# Side-chain changes in a minibinder against a DUF2750 protein

The target was a DUF2750 domain-containing protein from Enterobacterales.

Target sequence: MKVSAKEIEVMSSKPAKDRYIYFIKRVADWESVWTLGDDDGYVTSEDDNGRTYLPLWPAKEYARISAEGNWDGLQLKEISLDEILDELLPQLIEDAVDLAIFMSPNEINSPTLTAKNVLKDLLAECEKYE

Starting binder sequence: MKRWSELVEEALEAGKLDSEFLERLGRDFASAQNDEDVDEPVRFVRGFIYNPKTGERIPIDQALQ

Predicted complex (target, then binder):
């Protein structure tokens, strides 16, 4: 599944709340999430307060844009919705790793949420798909 | 009923993929209603590779060697 250049341009400029809503809806529909990492794991970033965030994107094209900027050399990683719900998010909750949802180079504010809240929203949205 | 991806494509072509469209559809998200989301820039100062199976973190400049 692919996102057109027009959609990328429009969404890359949206406020954090809009990008979060888009993320939840798109992921529940397309059943995959994208991030960056290597063979051993996924990238995380630490802020000025020592809080740790794992970035997630709703499509490959969005993750690739961020990879070309700050994280040159990392691999694009696809994670299935089942793995996100059953394995990754529960593990992030245990490790107190938060999420940076749909980071965009054109918008400096990123939706940062706890893994618990993202899991809750994804589960609720997935119930709408039977 | 149309899937979300079809609704987005139609809104995009009509020039109506905007905040009103998105916020209406996200009204019931707990996180979307929570103003604790950061509106201020978050400055990332350090990166790690996180292994979710072990909990280990390796500084990203070492992991890329």
């Amino acid at each position: 599944m692919k996102v057109s250049a027009k959609e990328i341009e429009v969404m890359s400029s949206k406020p954090a709340k809009d990008r979060y809503i888009y993320f939840i809806k798109r992921v529940a529909d397309w059943e995959s999430v994208w991030t960056l990492g290597d063979d051993d794991g996924y990238v995380t970033s630490e802020d000025d307060n020592g809080r740790t965030y794992l970035p997630l994107w709703p499509a490959k094209e969005y993750a690739r844009i961020s990879a070309e900027g700050n994280w040159d050399g990392l691999q694009l990683k696809e994670i299935s919705l089942d793995e996100i719900l059953d394995e990754l998010l529960p593990q992030l909750i245990e490790d107190a790793v938060d999420l940076a949802i749909f980071m965009s180079p054109n918008e400096i504010n990123s939706p940062t949420l706890t893994a618990k809240n993202v899991l809750k929203d994804l589960l609720a949205e997935c119930e709408k798909y039977e | 009923m149309k899937r979300w991806s079809e609704l987005v494509e139609e809104a995009l072509e009509a020039g109506k993929l905007d905040s009103e469209f998105l916020e209406r559809l996200g009204r019931d998200f707990a996180s979307a209603q929570n103003d604790e989301d950061v509106d201020e820039p978050v400055r990332f100062v350090r990166g790690f590779i996180y292994n979710p199976k072990t909990g280990e973190r390796i500084p990203i400049d070492q992991a890329l060697q």

Every structure and binding effect described here was computed rather than measured.

## 1. R3N and A63H

The first mutant combined R3N, in a loop, with A63H, in helix 3, and was predicted to be harmless. Asparagine gave up the salt bridge and hydrogen bond that R3 had made with target D29. Histidine, reaching farther than alanine, hydrogen-bonded to target D38 and lay against D40. Loss and gain may have offset each other, and the starting design remained the incumbent, the best design so far.

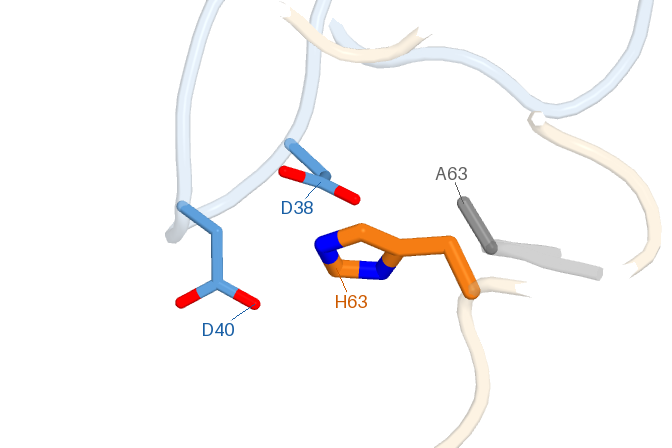
A63H beside target D38 and D40, with the old side chain in gray, the new one in orange and target residues in blue. Dashes in these pictures mark polar contacts in a single prediction; the text goes by what most predictions agree on, which may be fewer bonds.

## 2. W4F

W4F, in helix 1, was predicted to strengthen binding. Phenylalanine occupied the same site as tryptophan, against target Y22, K25, R26 and D29, while binder L22 gained contact with target Y22. The smaller ring may have let the surrounding binder settle more closely. This mutant became the incumbent.

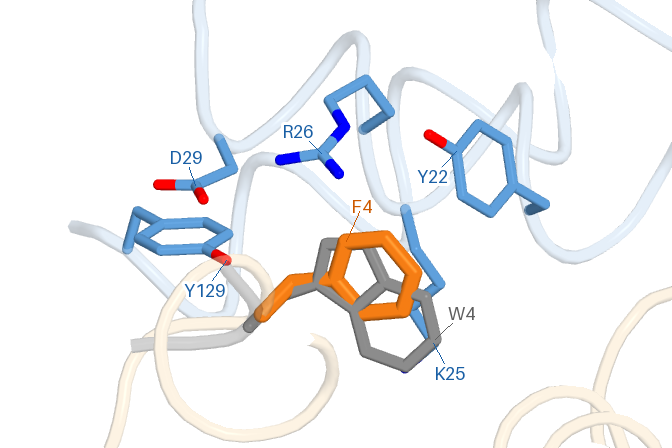
W4F among target Y22, K25, R26, D29 and Y129.

## 3. F44V

The loop change F44V was computed to be neutral. Phenylalanine had rested on target S45, Y53 and M103, whereas valine, in a shifted pose, met N70 and W71. Binder V45 and R46 lost their backbone pairing with target E46, but binder E40 formed bonds to target R51 and S110, perhaps in compensation. The change was not kept.

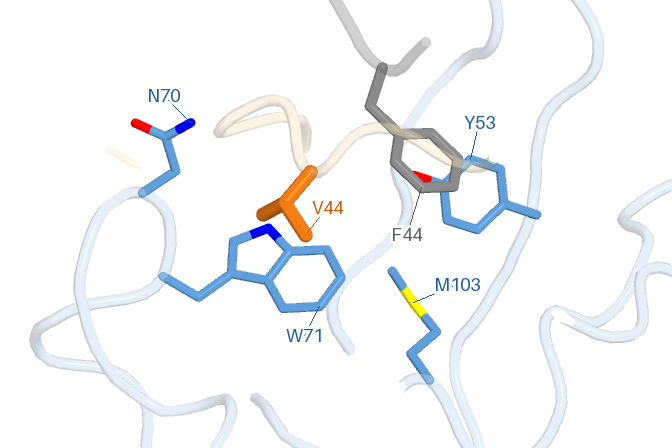
F44V with target Y53, N70, W71 and M103, the old binder overlaid on the new pose.

## 4. E23Y

With E23Y in helix 2, the mutant roughly matched the incumbent in silico. Glutamate had only grazed target K17 and I21, and tyrosine merely brushed I21. A large ring probably had little to offer at so peripheral a position, and E23 stayed.

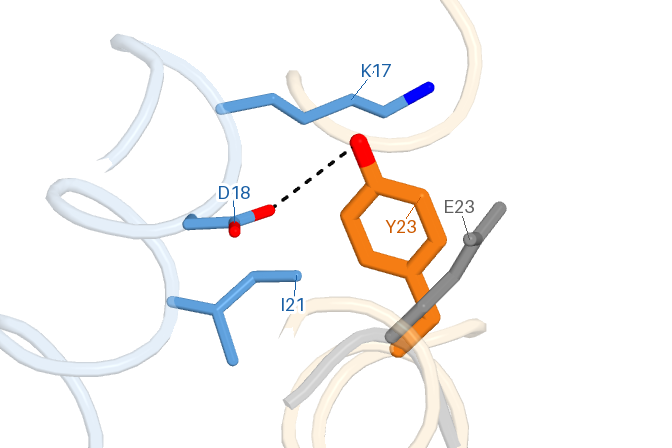
E23Y near target K17, D18 and I21.

## 5. G26F

G26F, also in helix 2, was predicted to weaken binding. Where glycine had scarcely reached target I21, the ring leaned on both K17 and I21. However, neighboring binder L25 lost its backbone hydrogen bond to target K25. The added bulk may have displaced a closely fitting stretch of backbone, so that extra contact came at a net cost. Glycine was retained.

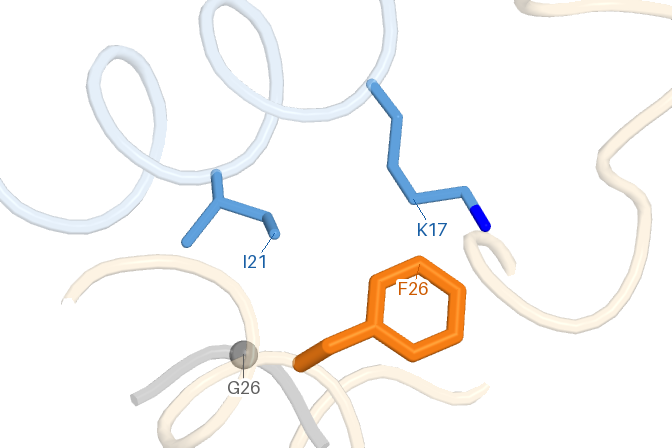
G26F next to target K17 and I21.

## 6. F4Y and R43A

Pairing F4Y in helix 1 with the loop change R43A was computed to be unfavorable. Tyrosine kept the target neighbors of phenylalanine, although binder L22 lost contact with target Y22. Alanine removed a salt bridge to target D48. Either the missing charge pair or a poorly accommodated hydroxyl could have been responsible, and neither change was kept.

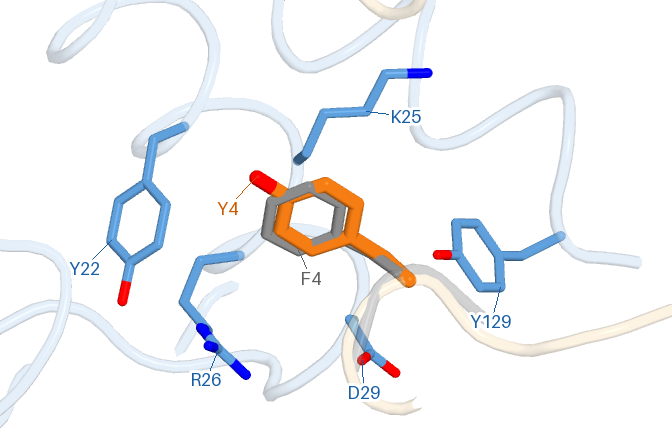
F4Y surrounded by target Y22, K25, R26, D29 and Y129.

## 7. I49M

I49M, in strand 1, was predicted to be harmless. Isoleucine had covered target D38, D40 and G41, and the longer, more flexible methionine covered G37, D38, G41 and Y42. Elsewhere, binder D28 lost its salt bridge to target K128. This surface seemed to accept either nonpolar side chain, and the incumbent stood.

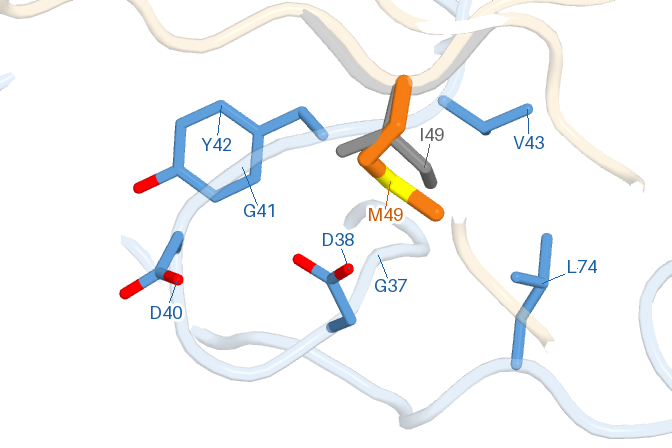
I49M along target G37, D38, D40, G41 and Y42.

## 8. F29I

The mutant carrying F29I, in the loop after helix 2, outperformed the incumbent in silico. Both side chains sat against target Y20, I21, I24, K25 and D121, so the local contacts did not explain the difference. Compact, branched isoleucine may have fitted better between the target's nonpolar groups. Farther away, binder S5 gained contact with target W30, while binder L22 and Y50 each lost some packing. F29I joined W4F in the incumbent.

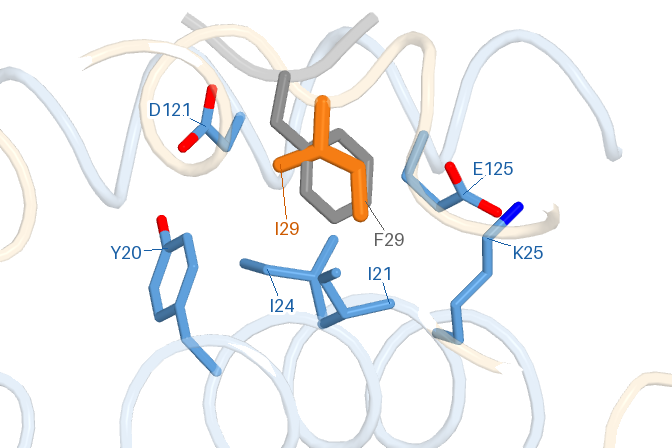
F29I among target Y20, I21, I24, K25, D121 and E125.

## 9. L17E

L17E, in the loop after helix 1, was predicted to be harmful. Leucine had lain across target V10 and M11. Glutamate kept V10 and the backbone hydrogen bond to target K14, but both it and binder L22 lost contact with M11. A carboxylate is costly to remove from water and was probably a poor cover for this greasy patch. Leucine stayed.

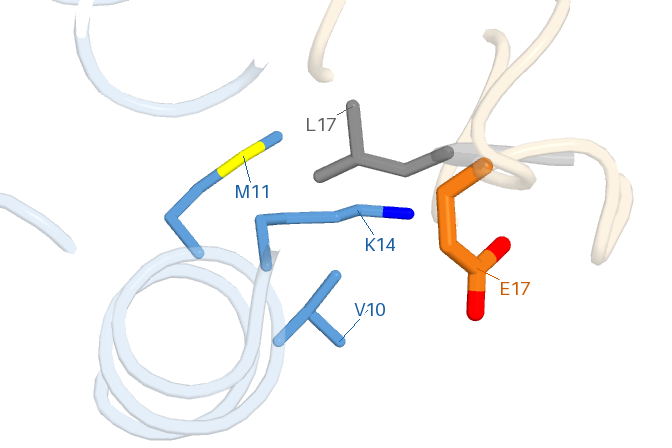
L17E beside target V10, M11 and K14.

## 10. L22F

In helix 2, L22F left predicted binding about the same. The ring preserved leucine's contacts with target M11 and D18 and extended to I21 and Y22. Meanwhile, binder L12 lost a backbone hydrogen bond to target K6, which may have canceled the value of the wider coverage. The change was not carried forward.

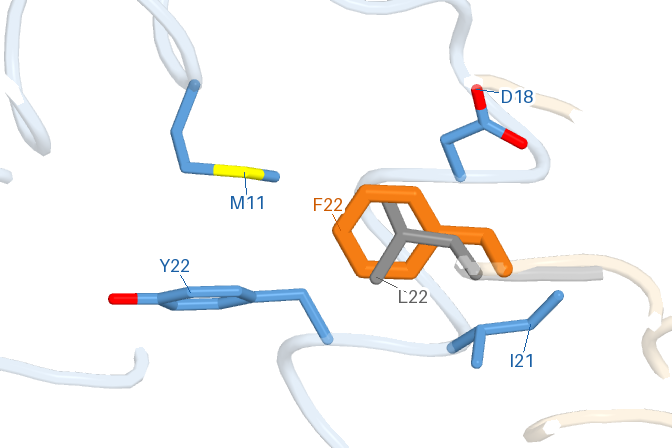
L22F with target M11, D18, I21 and Y22.

## 11. D39S and R46D

Together, the loop change D39S and the strand 1 change R46D were computed to be neutral. D39 had no stable partner, and serine only skimmed the target. Position 46 exchanged backbone pairing with target E46 for a backbone hydrogen bond to target S45. Its reliance on the backbone may explain why reversing the charge was tolerated. The incumbent was unchanged.

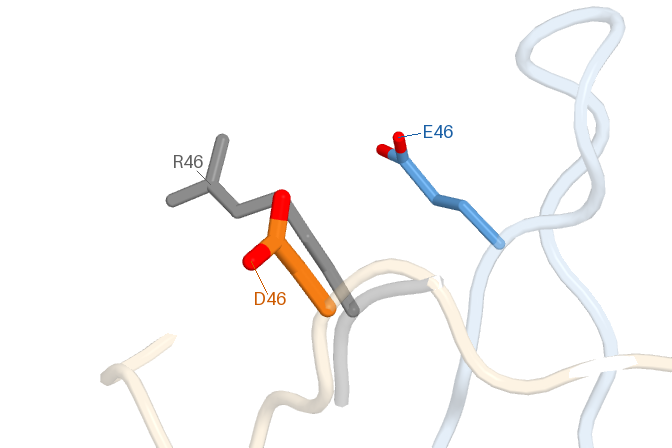
R46D near target E46.

## 12. F44W

Enlarging a loop aromatic through F44W was predicted to be harmless. Tryptophan stayed against target S45 but traded Y53 and M103 for W71. Since valine had also been tolerated and had also met W71, this region appeared to offer alternative resting places of similar value. F44 remained.

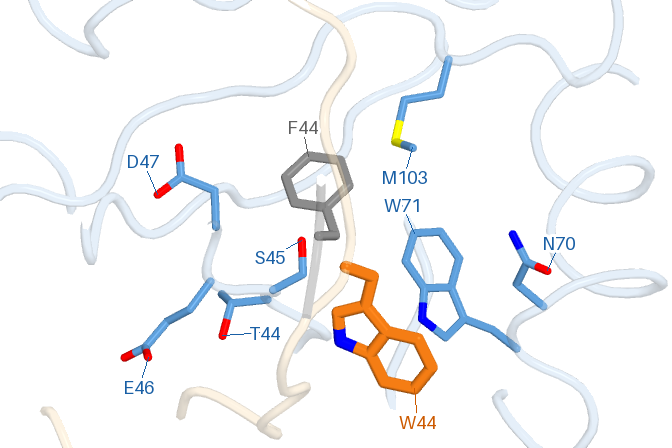
F44W near target S45, E46, N70, W71 and M103.

## 13. L12Y and S19R

L12Y in helix 1, combined with S19R in the following loop, was predicted to weaken binding greatly. Tyrosine still touched target K6 and V10 but lost E7 and the backbone hydrogen bond to K6. Arginine lay against target D18 without replacing serine's hydrogen bond or forming a salt bridge, despite the opposite charges. Either larger side chain may have crowded its site, and both were discarded.

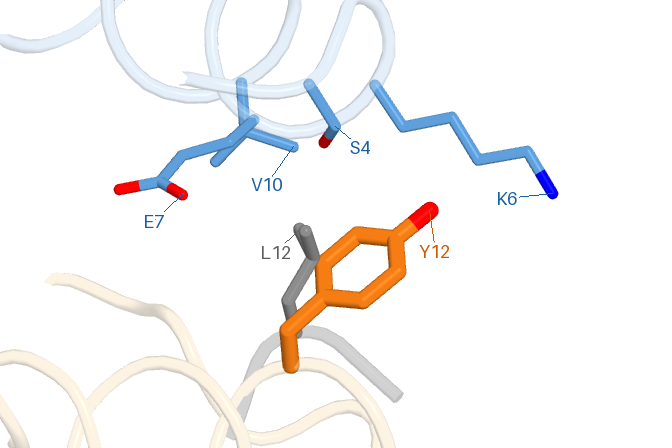
L12Y beside target S4, K6, E7 and V10.

## 14. D37L and V38F

The adjacent loop changes D37L and V38F were computed to be favorable. Both original residues had made only glancing contact. Leucine now rested on target L113, and phenylalanine nestled among A16, K17, Y20 and P111. Nearby, binder P41 and V42 also gained contacts. Larger nonpolar side chains plausibly anchored a loosely attached loop, although their separate contributions were unknown. Both entered the incumbent.

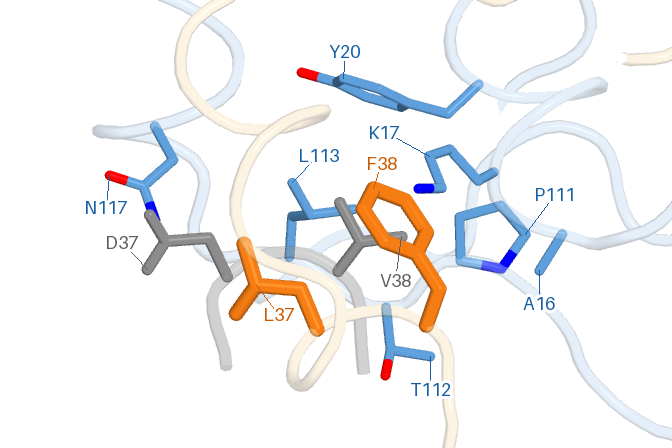
D37L and V38F with target A16, K17, Y20, P111 and L113.

## 15. F4I and L22Q

A mutant with F4I in helix 1 and L22Q in helix 2 underperformed by a wide margin in silico. Neither new residue held a lasting contact, so position 4 lost target Y22, K25, R26 and D29, and position 22 lost M11 and D18. Binder S5 and L17 lost contacts too, suggesting that the helical region had shifted. Removing the ring, making position 22 polar, or both could have caused this. The incumbent stood.

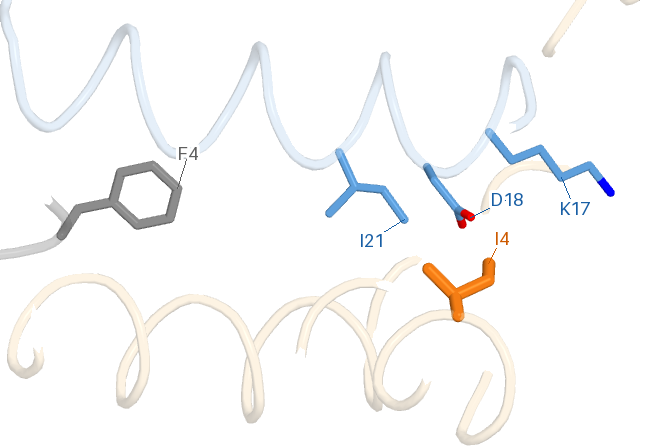
F4I with target K17, D18 and I21, the old binder overlaid on the new pose.

## 16. P41H

The loop change P41H had little computed effect on binding. Proline had touched target N109, and histidine touched the adjacent I108 instead. This looked like an even exchange between neighboring loop contacts, and proline was kept.

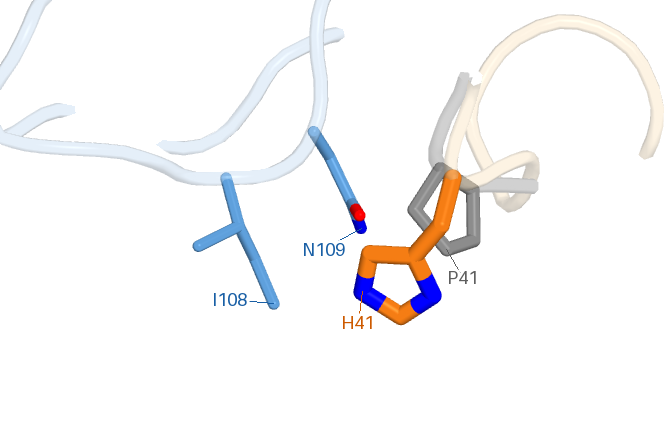
P41H next to target I108 and N109.

## 17. F4L and L12W

F4L and L12W, both in helix 1, were together predicted to be very harmful. Leucine retained target K25, R26 and D29 and added a backbone hydrogen bond to D29, but no longer reached Y22. Tryptophan kept target K6 and V10 while losing E7, as tyrosine had. The missing aromatic contact and excess bulk at position 12 were both plausible causes, and neither change was adopted.

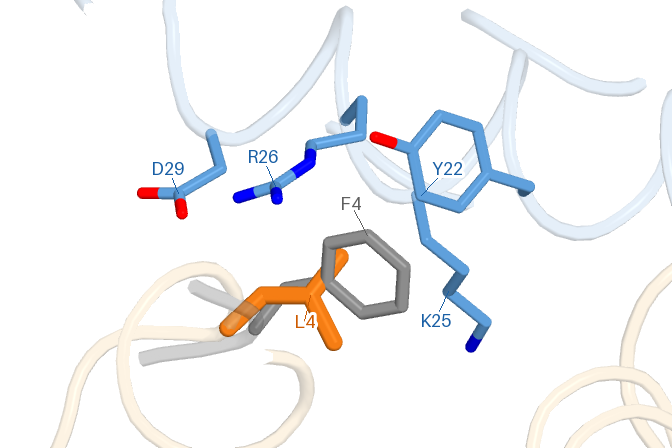
F4L among target Y22, K25, R26 and D29.

## 18. I29E and R43K

Combining the loop changes I29E and R43K was computed to be strongly unfavorable. Glutamate formed a salt bridge with target K25, but lost contact with I21 and brought its charge close to the acidic D121 and E125. At position 43, backbone pairing with target D48 gave way to a salt bridge. Repulsion and lost nonpolar contact at position 29 offered a likely explanation, though R43K could have contributed. The mutant was dropped.

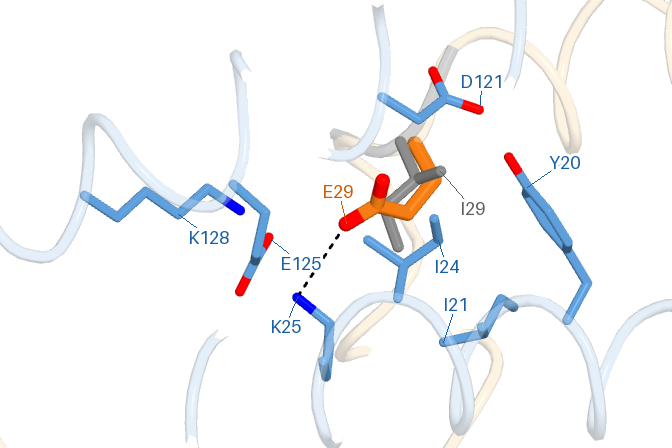
I29E among target I21, I24, K25, D121 and E125.

## The final design and what the target favored

The best design was mutant 14, which carried W4F, F29I, D37L and V38F. It far outperformed the starting design in silico, and its interface was predicted with confidence.

Final binder sequence: MKRFSELVEEALEAGKLDSEFLERLGRDIASAQNDELFDEPVRFVRGFIYNPKTGERIPIDQALQ

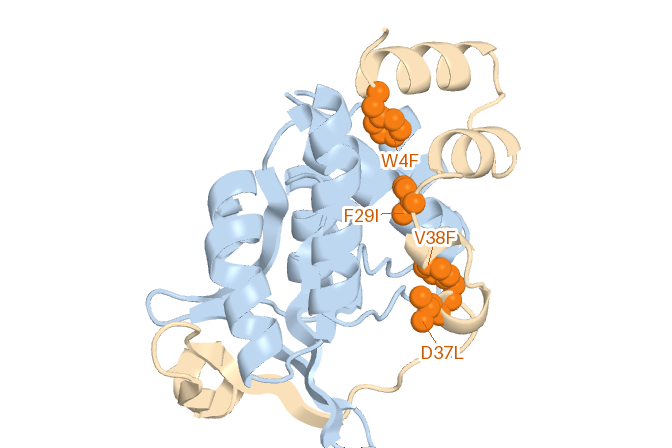
The final complex, with the target in pale blue, the binder in pale orange and side chains that differ from the start as orange spheres.

The predictions favored nonpolar side chains sized to their sites along the target's helices. At binder position 4, facing target Y22, K25 and R26, phenylalanine was preferred to tryptophan. Tyrosine, isoleucine and leucine appeared there only in poorer mutants, each alongside another change. Position 29 favored isoleucine against target I21 and I24, and position 17 favored leucine over glutamate against V10 and M11. Position 22 accepted leucine or phenylalanine. In the long loop, binder L37 and F38 were favored as a pair, covering target L113 and the patch around Y20 and P111.

Binder strand 1 supplied the other main part of the modeled interface, with V45, R46, F48 and Y50 pairing through their backbones with target E46, T44 and Y42. Side chains were more interchangeable in and near this strand, where changes at binder positions 41, 44, 46 and 49 were tolerated without a predicted gain.

The predictions argued against an acidic residue at binder position 17 and a bulky ring in place of G26. Less certainly, because the changes came in pairs, they also disfavored an acid at 29, a polar residue at 22, large aromatics at 12 and arginine in place of S19. Overall, they favored a binder that covered the target's nonpolar patches snugly, without crowding its own backbone away from the surface.